An antibody aimed at this site on competence protein TfoX, from an Acidobacteriota bacterium, faces a mixed chemical problem. The surface is a patchwork of short helices and loops, where acidic and basic side chains lie among exposed backbone and small greasy patches. Polar groups that give up water need new partners, and nonpolar groups need a close fit.

Every structure and binding outcome here comes from computer prediction, not from an assay.

Target: MASNEKLESLPNVGRVIAAKLRKIGIGSVSQFRERDPYEVFEQMRAEVDPDLCRCALASIVGAHYGVKWHKITAESAREYERRHPGFVWGKC

Starting antibody Fv: VH: QVQLVESGGGLVQPGRSLRLSCAASGFISSGYIMHWVRQVPGKGLEWVSGIPGGTSHKVYADFVKGRFTIARDNAKNSLFLQMNSLRAEDTALYYCAKLVEYYQNEDEYFSVWGQGTTVTVSS VL: AIQMTQSPSSLSASVGDRVTITCRTSQTNSVDANWYQQKPGKAPKLLIYDDTKLQSGVPSRFSGSGYGTDFTLTISSLQPEDFATYFCQQRHLKYVAFGQGTKVEIK

In silico complex, binder last:
Amino acid sequence: MASNEKLESLPNVGRVIAAKLRKIGIGSVSQFRERDPYEVFEQMRAEVDPDLCRCALASIVGAHYGVKWHKITAESAREYERRHPGFVWGKC
Amino acid sequence: QVQLVESGGGLVQPGRSLRLSCAASGFISSGYIMHWVRQVPGKGLEWVSGIPGGTSHKVYADFVKGRFTIARDNAKNSLFLQMNSLRAEDTALYYCAKLVEYYQNEDEYFSVWGQGTTVTVSS
Amino acid sequence: AIQMTQSPSSLSASVGDRVTITCRTSQTNSVDANWYQQKPGKAPKLLIYDDTKLQSGVPSRFSGSGYGTDFTLTISSLQPEDFATYFCQQRHLKYVAFGQGTKVEIK
């Protein structure tokens, strides 16, 4: 059956992203899914890695909704831009 | 044994309320997005609402228009649907479901459906 | 919101026939499609997930494919136990949609 509370069980979340989530106090699937994924990404950029790009955003949003990141890159990027007028994406 | 069991359905008059419950067993539902899906007998499936493992991001189909509220109690491994201002068109069999989510380990894919609880809204 | 258009709404076929059911999504940057079988009085049963992947215990005569916004379920050689209604289903971020269903009747 599916895994339970380990962050690496989340879609799109490997060892690198999981470590960054732990650095902002998110250590479990339940803690992660309680949060708005756009706010989580913003906090990760602010507190851990300012170079996180739209693919990393799509990974976080996809983990929240249980979808593959590459399927939602454009839509998640548009929503983040709507929340942050004037924001400019870096390179992946 | 993985199971979802719905309850709380019944016959009610238009404008009244019902609260549906869903008990999960054999898996910990808090790690998954949980859903309500309804079906008029002999008709198609219609998604009603979803709630991620946390409790803050509730999502509803457009037809709900503020009348229904999804909730979950992770400590009791349970899901709820509060249905207010019921209408005749809400008459259906209501399923609690865990739908397929993407996972890195493909062996972890699964879906779980209950047998449903019937809601009849009739004057 | 996602709109999924499934066709045909019903069909009759003989045992051994190849059956194809199609589903088209309104979402241009689609997520993967899933397919369910439902028999009268029973909850839906997952057949295909992630466009093409066969769920454990499902016979190999079932297959799925997807291209652009079009998704297909194929039954390569229809069997008597395949009498059922079939639904496509898609999730796009927070929203879920089902196709209208295809009722398969055995001649």
């Amino acid at each position: 059956m599916a895994s339970n509370e380990k962050l690496e069980s989340l879609p799109n979340v490997g060892r690198v992203i999981a470590a960054k989530l732990r650095k902002i106090g998110i250590g479990s699937v339940s803690q992660f899914r309680e949060r708005d994924p756009y706010e989580v990404f913003e906090q990760m950029r602010a507190e851990v890695d300012p170079d996180l790009c739209r693919c990393a955003l799509a990974s976080i949003v996809g983990a929240h909704y249980g979808v593959k990141w590459h399927k939602i890159t454009a839509e998640s990027a548009r929503e983040y831009e709507r929340r942050h007028p004037g924001f400019v994406w870096g390179k992946c | 044994q993985v199971q979802l069991v719905e309850s709380g359905g019944g016959l009610v008059q238009p404008g009244r309320s019902l609260r549906l419950s869903c008990a999960a067993s054999g898996f910990i539902s808090s790690g998954y997005i949980m859903h309500w899906v309804r079906q008029v007998p002999g008709k198609g499936l219609e998604w009603v609402s979803g709630i991620p493992g946390g409790t803050s991001h509730k999502v509803y189909a457009d037809f709900v228009k503020g009348r229904f509220t999804i909730a979950r109690d992770n400590a009791k491994n349970s899901l709820f649907l509060q249905m207010n201002s019921l209408r005749a068109e809400d008459t259906a069999l209501y399923y609690c479901a865990k739908l397929v989510e993407y996972y890195q380990n493909e062996d972890e894919y699964f879906s779980v459906w209950g047998q449903g609880t019937t809601v009849t809204v009739s004057s | 919101a996602i709109q999924m258009t499934q066709s045909p709404s019903s069909l009759s076929a003989s045992v051994g026939d190849r059956v194809t059911i199609t589903c088209r999504t309104s979402q241009t940057n689609s997520v993967d499609a899933n397919w369910y079988q439902q028999k009268p009085g029973k909850a839906p049963k997952l057949l295909i997930y992630d466009d093409t992947k066969l769920q454990s215990g499902v016979p190999s005569r079932f297959s799925g494919s997807g291209y652009g916004t079009d998704f297909t379920l194929t039954i390569s050689s229809l069997q008597p136990e395949d009498f059922a209604t079939y639904f496509c289903q898609q999730r796009h971020l927070k929203y879920v949609a089902f196709g209208q269903g295809t009722k398969v009747e055995i001649k």

Numbering runs sequentially along each chain, and antibody residues are labelled heavy or light. Each mutant is built from and compared with the reference, the best design up to that point.

## Mutant 1: light 29

Any binding benefit from light N29→Q?

Prediction: No benefit, no harm. In CDR-L1, asparagine only grazes target K71 and E75. The longer glutamine rests against E75, apparently too modest a gain to matter. The starting design remains the reference.

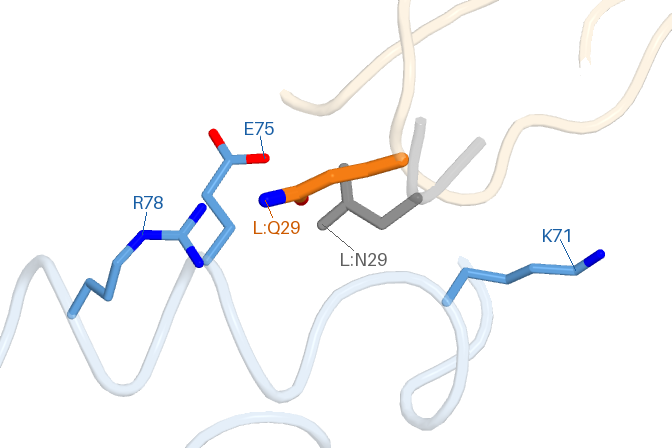
Light N29→Q near target K71, E75 and R78, with the old side chain gray, the new one orange and target residues blue. Throughout, dashed lines are the polar contacts of just the one model drawn; the discussion ignores those that don't recur across predictions.

## Mutant 2: heavy 33 and 108

Are heavy I33→E and E108→M together beneficial, detrimental or neutral?

Prediction: Detrimental. In the reference, heavy I33 of CDR-H1 lies against target Y65, while heavy E108 of CDR-H3 skims target M1 and S3. The mutant has no reliable pose. Putting a charge against an aromatic ring may be costly, but the pair cannot prove that. Both are dropped.

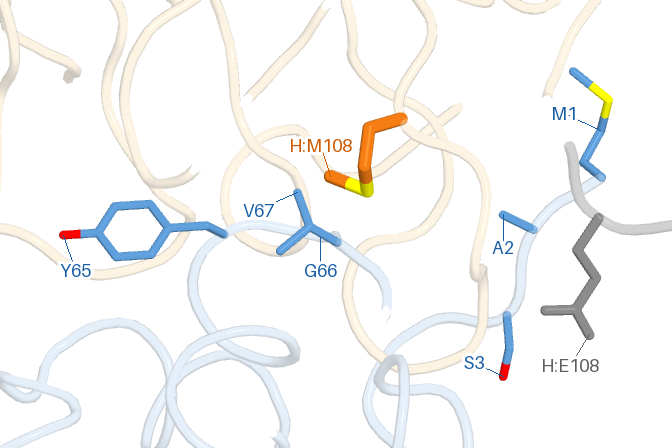
Heavy E108→M overlaid on the reference pose, with target M1–S3 and Y65–V67.

## Mutant 3: heavy 102 and 108

If heavy Y102→P and E108→K were made, would binding suffer?

Prediction: Yes, it would. Heavy Y102, in CDR-H3, nestles against target P11, V67 and K68 and shares a backbone hydrogen bond with G66. Proline restricts the backbone and lacks an amide hydrogen, so it could disrupt this arrangement, though the lysine may contribute too. No dependable pose emerges, and neither is kept.

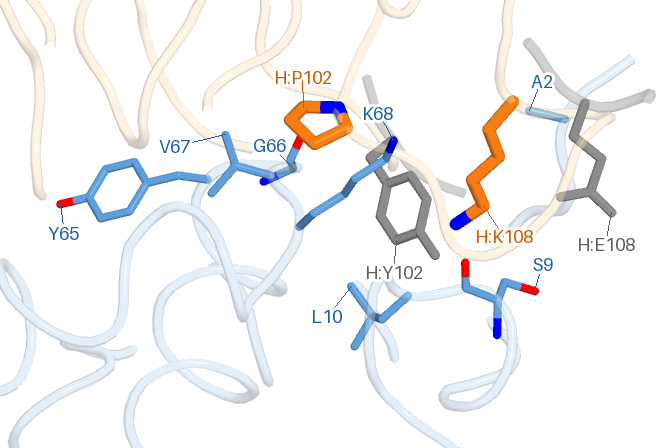
Heavy Y102→P and E108→K overlaid on the reference pose, with target A2, S9, L10 and Y65–K68.

## Mutant 4: heavy 53 and 55

Is the mutant with heavy G53→E and T55→I worth pursuing?

Prediction: No, it binds worse. These CDR-H2 positions originally brush target R33 and E34, respectively. The new pose is uncertain, so crowding or lost loop flexibility is only a guess. The reference stands.

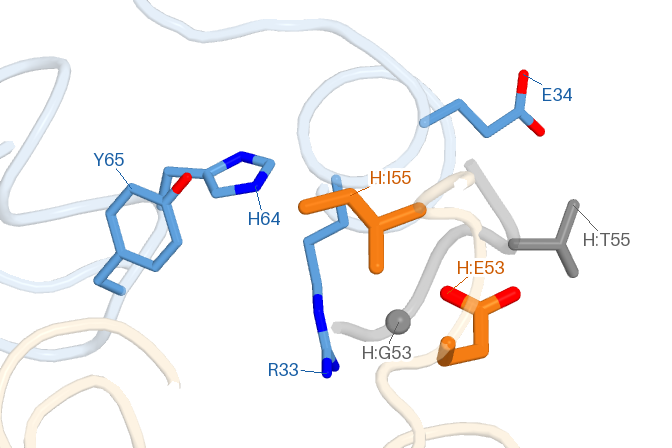
Heavy G53→E and T55→I with target R33, E34, H64 and Y65.

## Mutant 5: heavy 54

Does heavy G54→S make the antibody less effective at binding?

Prediction: No, more effective. This CDR-H2 glycine hardly reaches target R33 and E34. Serine hydrogen bonds to E34 through both backbone and side chain, suggesting that a small hydroxyl suits this polar edge. This mutant becomes the reference.

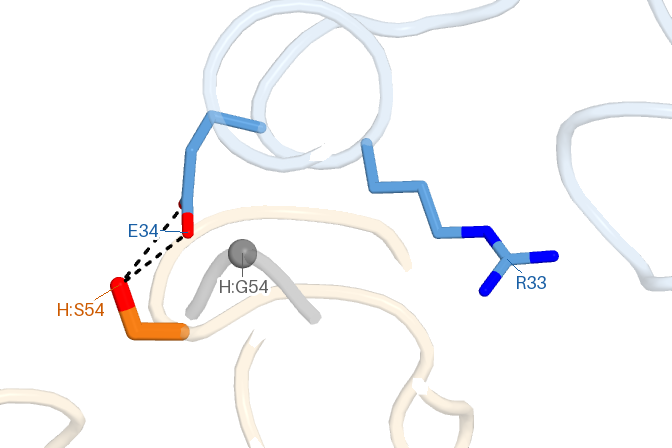
Heavy G54→S beside target R33 and E34.

## Mutant 6: heavy 53 and 107

Does binding gain anything from heavy G53→S with D107→Y?

Prediction: Nothing, and the pair is a major liability. Heavy G53 sits at the fringe of target R33 and E34, and heavy D107, in CDR-H3, has no lasting contact. The mutant cannot be placed with confidence, leaving the cause open. Both are discarded.

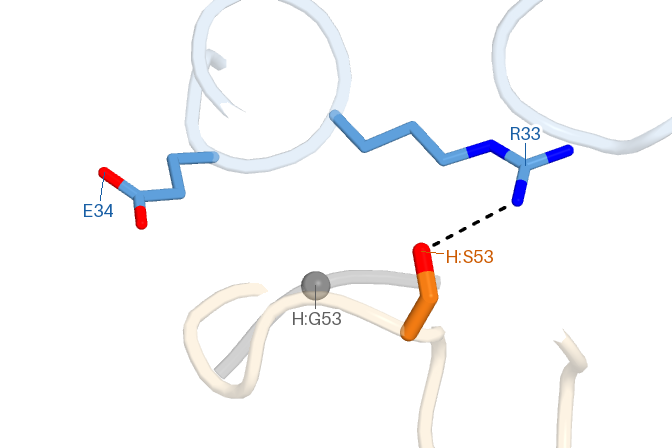
Heavy G53→S beside target R33 and E34.

## Mutant 7: heavy 107

Which label fits heavy D107→Y alone: beneficial, detrimental or neutral?

Prediction: Detrimental. Unlike the aspartate, tyrosine packs against and hydrogen bonds to target K68, and heavy I28 gains contact with target A2. These additions do not explain the decline, and the substitution is dropped. Mutant 6's steeper fall suggests that heavy G53→S adds its own cost.

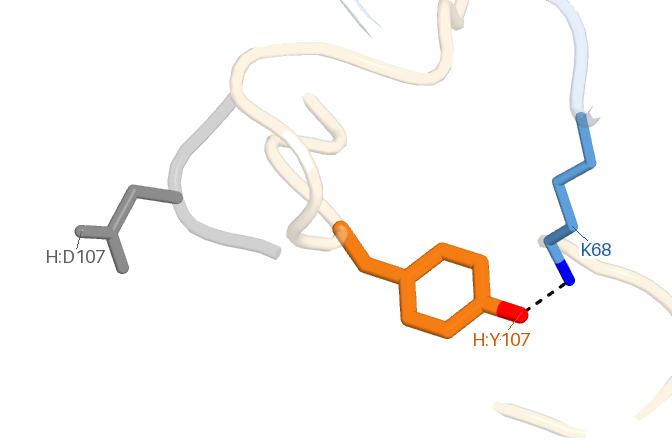
Heavy D107→Y and target K68, with the reference overlaid on the new pose.

## Mutant 8: light 30

Would light S30→A hurt binding?

Prediction: No, binding would hold steady. Serine and alanine both make only glancing contact with target K71, so this CDR-L1 hydroxyl seems dispensable. The reference is unchanged.

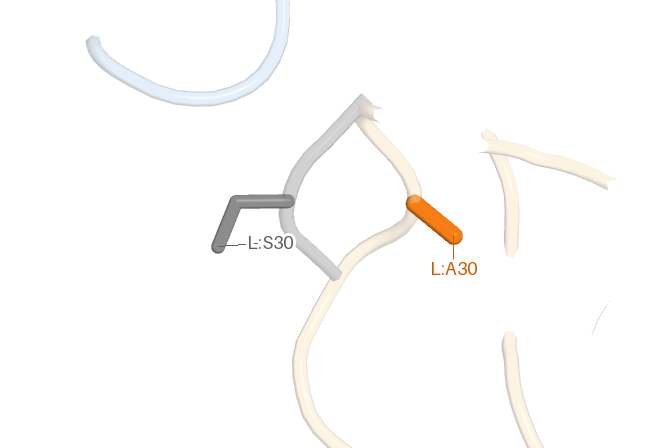
Light S30→A, with the reference overlaid on the new pose and no target residue near enough to draw.

## Mutant 9: heavy 102 and light 94

Is it worth pursuing heavy Y102→L with light K94→V?

Prediction: Yes, this mutant binds far better. Leucine preserves tyrosine's backbone hydrogen bond with target G66 and its packing along G66–K68, and also reaches P11. In CDR-L3, valine rests on target Y65 as lysine did, but without a charge. Compact nonpolar side chains may fit these surfaces better, although neither substitution can be credited alone.

Elsewhere, heavy S30 gains packing and a hydrogen bond with target E34, and heavy S54 bonds to target H64. Light D50 loses its salt bridge to target K68, and light L93 leaves target I72. Both substitutions enter the reference.

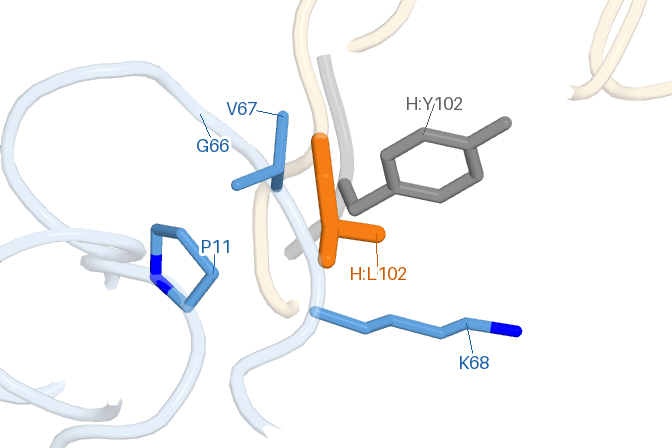
Heavy Y102→L with target P11, G66, V67 and K68.

## Mutant 10: heavy 31

Does heavy G31→D leave the antibody a less effective binder?

Prediction: Yes, far less effective. The backbone of this CDR-H1 glycine hydrogen bonds to target R33. Aspartate might seem a natural partner for arginine, yet no trustworthy pose results. The position may lack room for it or need glycine's flexibility. Glycine stays.

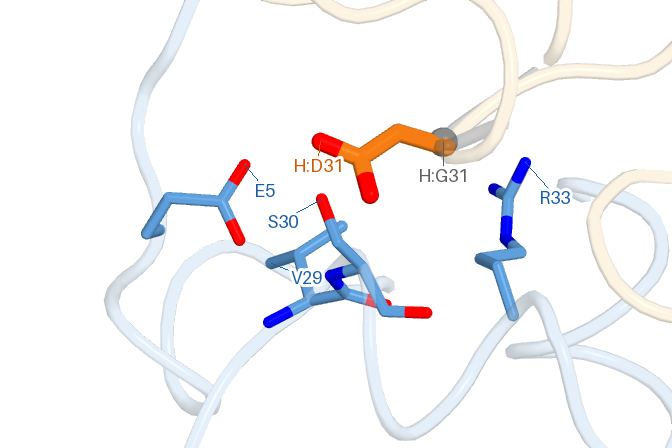
Heavy G31→D overlaid on the reference pose, with target E5, V29, S30 and R33.

## Mutant 11: light 93

Any benefit to binding from light L93→K?

Prediction: None, it is a liability. Lysine keeps this CDR-L3 leucine's packing on target Y65 and adds a salt bridge to E75, while heavy E108 picks up target N4. Perhaps the bridge fails to repay the cost of pulling a charge from water. Leucine stays.

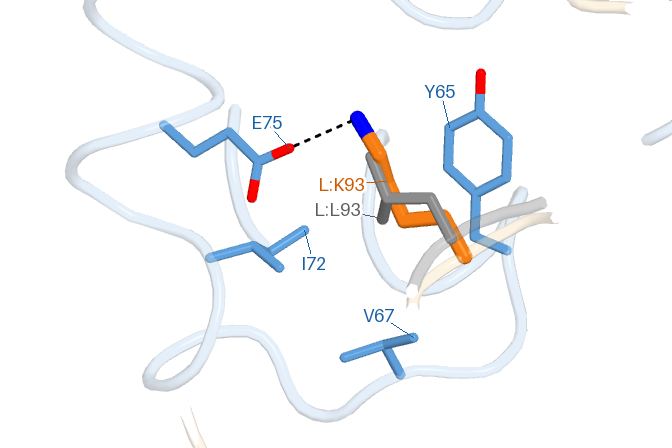
Light L93→K with target Y65, V67, I72 and E75.

## Mutant 12: heavy 107 and light 93

Beneficial, detrimental or neutral: heavy D107→W with light L93→F?

Prediction: Strongly detrimental. Tryptophan finds no stable contact where aspartate grazed target M1. Phenylalanine extends leucine's packing from target Y65 to I72. Light D50 regains its bridge to target K68, but heavy S56 loses its hydrogen bond to target D36. The added bulk may shift the interface unfavorably, and neither substitution is kept.

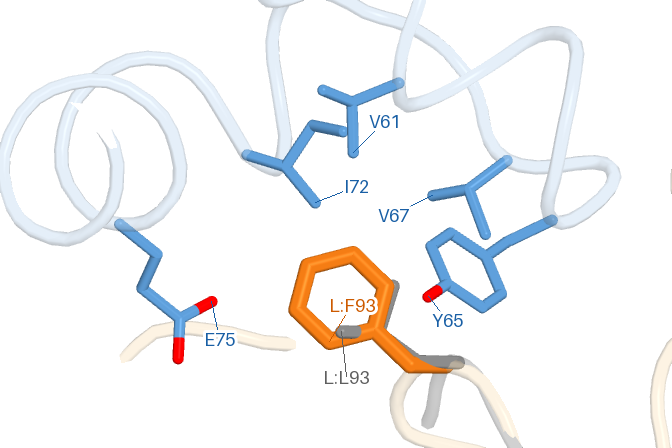
Light L93→F with target V61, Y65, V67, I72 and E75.

## Mutant 13: heavy 108

With heavy E108→M alone, would binding suffer?

Prediction: No, it would stay about level. Glutamate skims target M1 and N4, methionine skims S9, and heavy I28 trades target E5 for N4. The reference stands. This tolerance points to heavy I33→E as the trouble in mutant 2, though the reference has since changed.

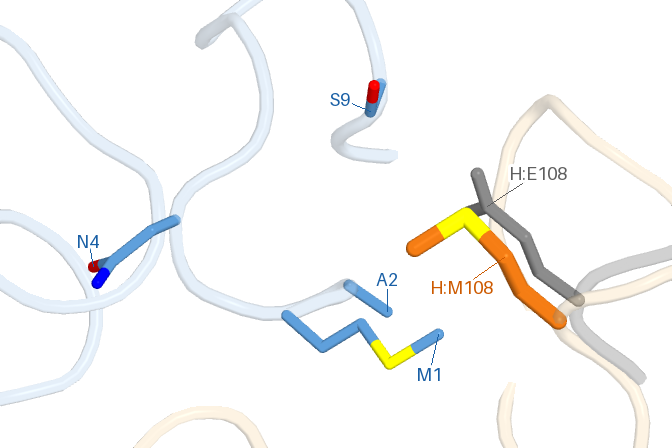
Heavy E108→M with target M1, A2, N4 and S9.

## Mutant 14: heavy 52 and light 91

Does heavy P52→K with light R91→G deserve pursuit?

Prediction: No, it binds much worse. Heavy P52, in CDR-H2, lightly touches target H64 and Y65. Light R91, in CDR-L3, hydrogen bonds to the backbone of target Y65 and G66, which glycine has no side chain to reach. That loss is a plausible cause, but the pose is unresolved and the lysine may share the blame. Both are dropped.

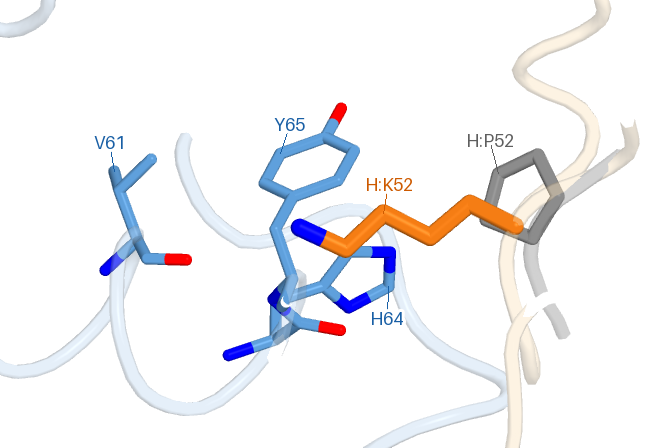
Heavy P52→K overlaid on the reference pose, with target V61, H64 and Y65.

## Mutant 15: heavy 30 and light 30

Do heavy S30→T and light S30→K make binding less effective?

Prediction: No, about equally effective. In CDR-H1, threonine gives up serine's hydrogen bond and packing with target E34, merely brushing target N4, V29, S30 and R33. The light-chain lysine loses serine's faint contact with target K71, and heavy F110 leaves target M1. These contacts appear expendable, but with no gain the reference stands.

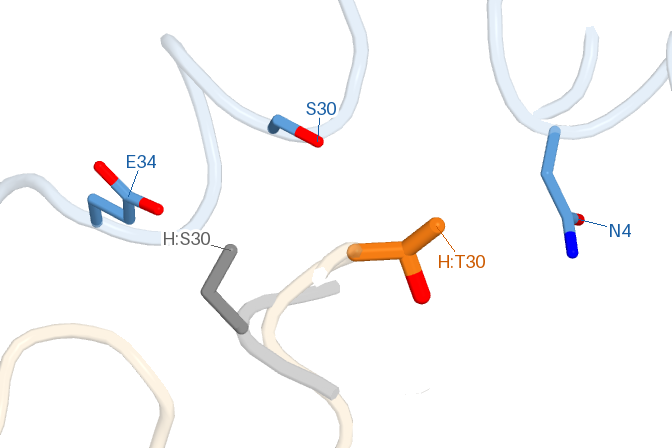
Heavy S30→T with target N4, S30 and E34.

## Mutant 16: heavy 32 and light 32

Is there a binding benefit from heavy Y32→I with light D32→F?

Prediction: No, they are a serious liability. Heavy Y32, in CDR-H1, hydrogen bonds to the backbone of target A2, and light D32, in CDR-L1, forms a salt bridge with target K71. Neither nonpolar replacement can supply those interactions, and no convincing pose appears. Either loss could be responsible, and both originals stay.

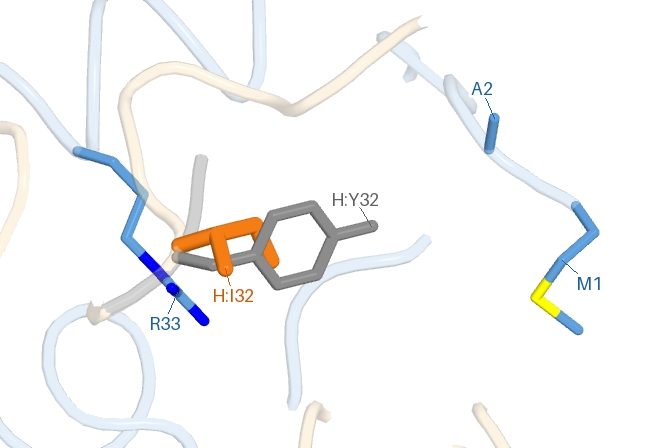
Heavy Y32→I overlaid on the reference pose, with target M1, A2 and R33.

## Mutant 17: heavy 54 and 108

How should heavy S54→R with E108→K be labelled: beneficial, detrimental or neutral?

Prediction: Highly detrimental. Serine hydrogen bonds to target H64 and the R33 backbone and packs against R35, whereas arginine only leans on E34. Lysine turns a marginal position into a salt bridge with target E5, but heavy I28 loses E5 and heavy S56 loses target D36. Disruption of the CDR-H2 network is a likely, though unisolated, cause. Both are discarded.

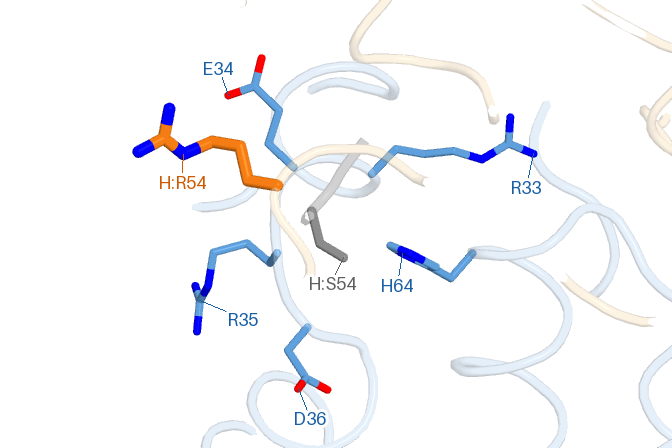
Heavy S54→R with target R33–D36 and H64.

## What this target wants

The best design is mutant 9, carrying heavy G54→S, heavy Y102→L and light K94→V. It has a confidently modelled interface and is predicted to bind far better than the start.

Final design: VH: QVQLVESGGGLVQPGRSLRLSCAASGFISSGYIMHWVRQVPGKGLEWVSGIPGSTSHKVYADFVKGRFTIARDNAKNSLFLQMNSLRAEDTALYYCAKLVELYQNEDEYFSVWGQGTTVTVSS VL: AIQMTQSPSSLSASVGDRVTITCRTSQTNSVDANWYQQKPGKAPKLLIYDDTKLQSGVPSRFSGSGYGTDFTLTISSLQPEDFATYFCQQRHLVYVAFGQGTKVEIK

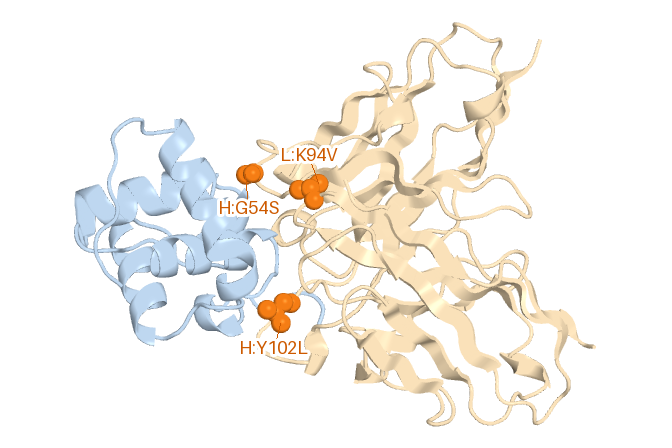
The final complex, with the target pale blue, the antibody pale orange and side chains that differ from the start as orange spheres.

The predictions favor medium-sized nonpolar side chains around target Y65–K68: heavy I33, light L93 and light V94 on Y65, and heavy L102 between P11 and G66–K68, with its backbone bond intact. Near target R33–D36 they favor small residues, namely glycine at heavy 31 and 53 and serine at heavy 54.

Polar anchors complete the modelled interface. Light R91 and heavy Y32 and Q104 bond to target backbone, while heavy E101 pairs with target R33 and light D32 with target K71. None is tested alone, but mutants replacing light R91, or heavy Y32 and light D32, fare badly.

Light 29 and 30 and heavy 30 and 108 tolerate some change without predicted gain. The predictions argue against aromatics at heavy 107, charges at heavy 31 or light 93, and assuming that an extra salt bridge or contact means tighter binding.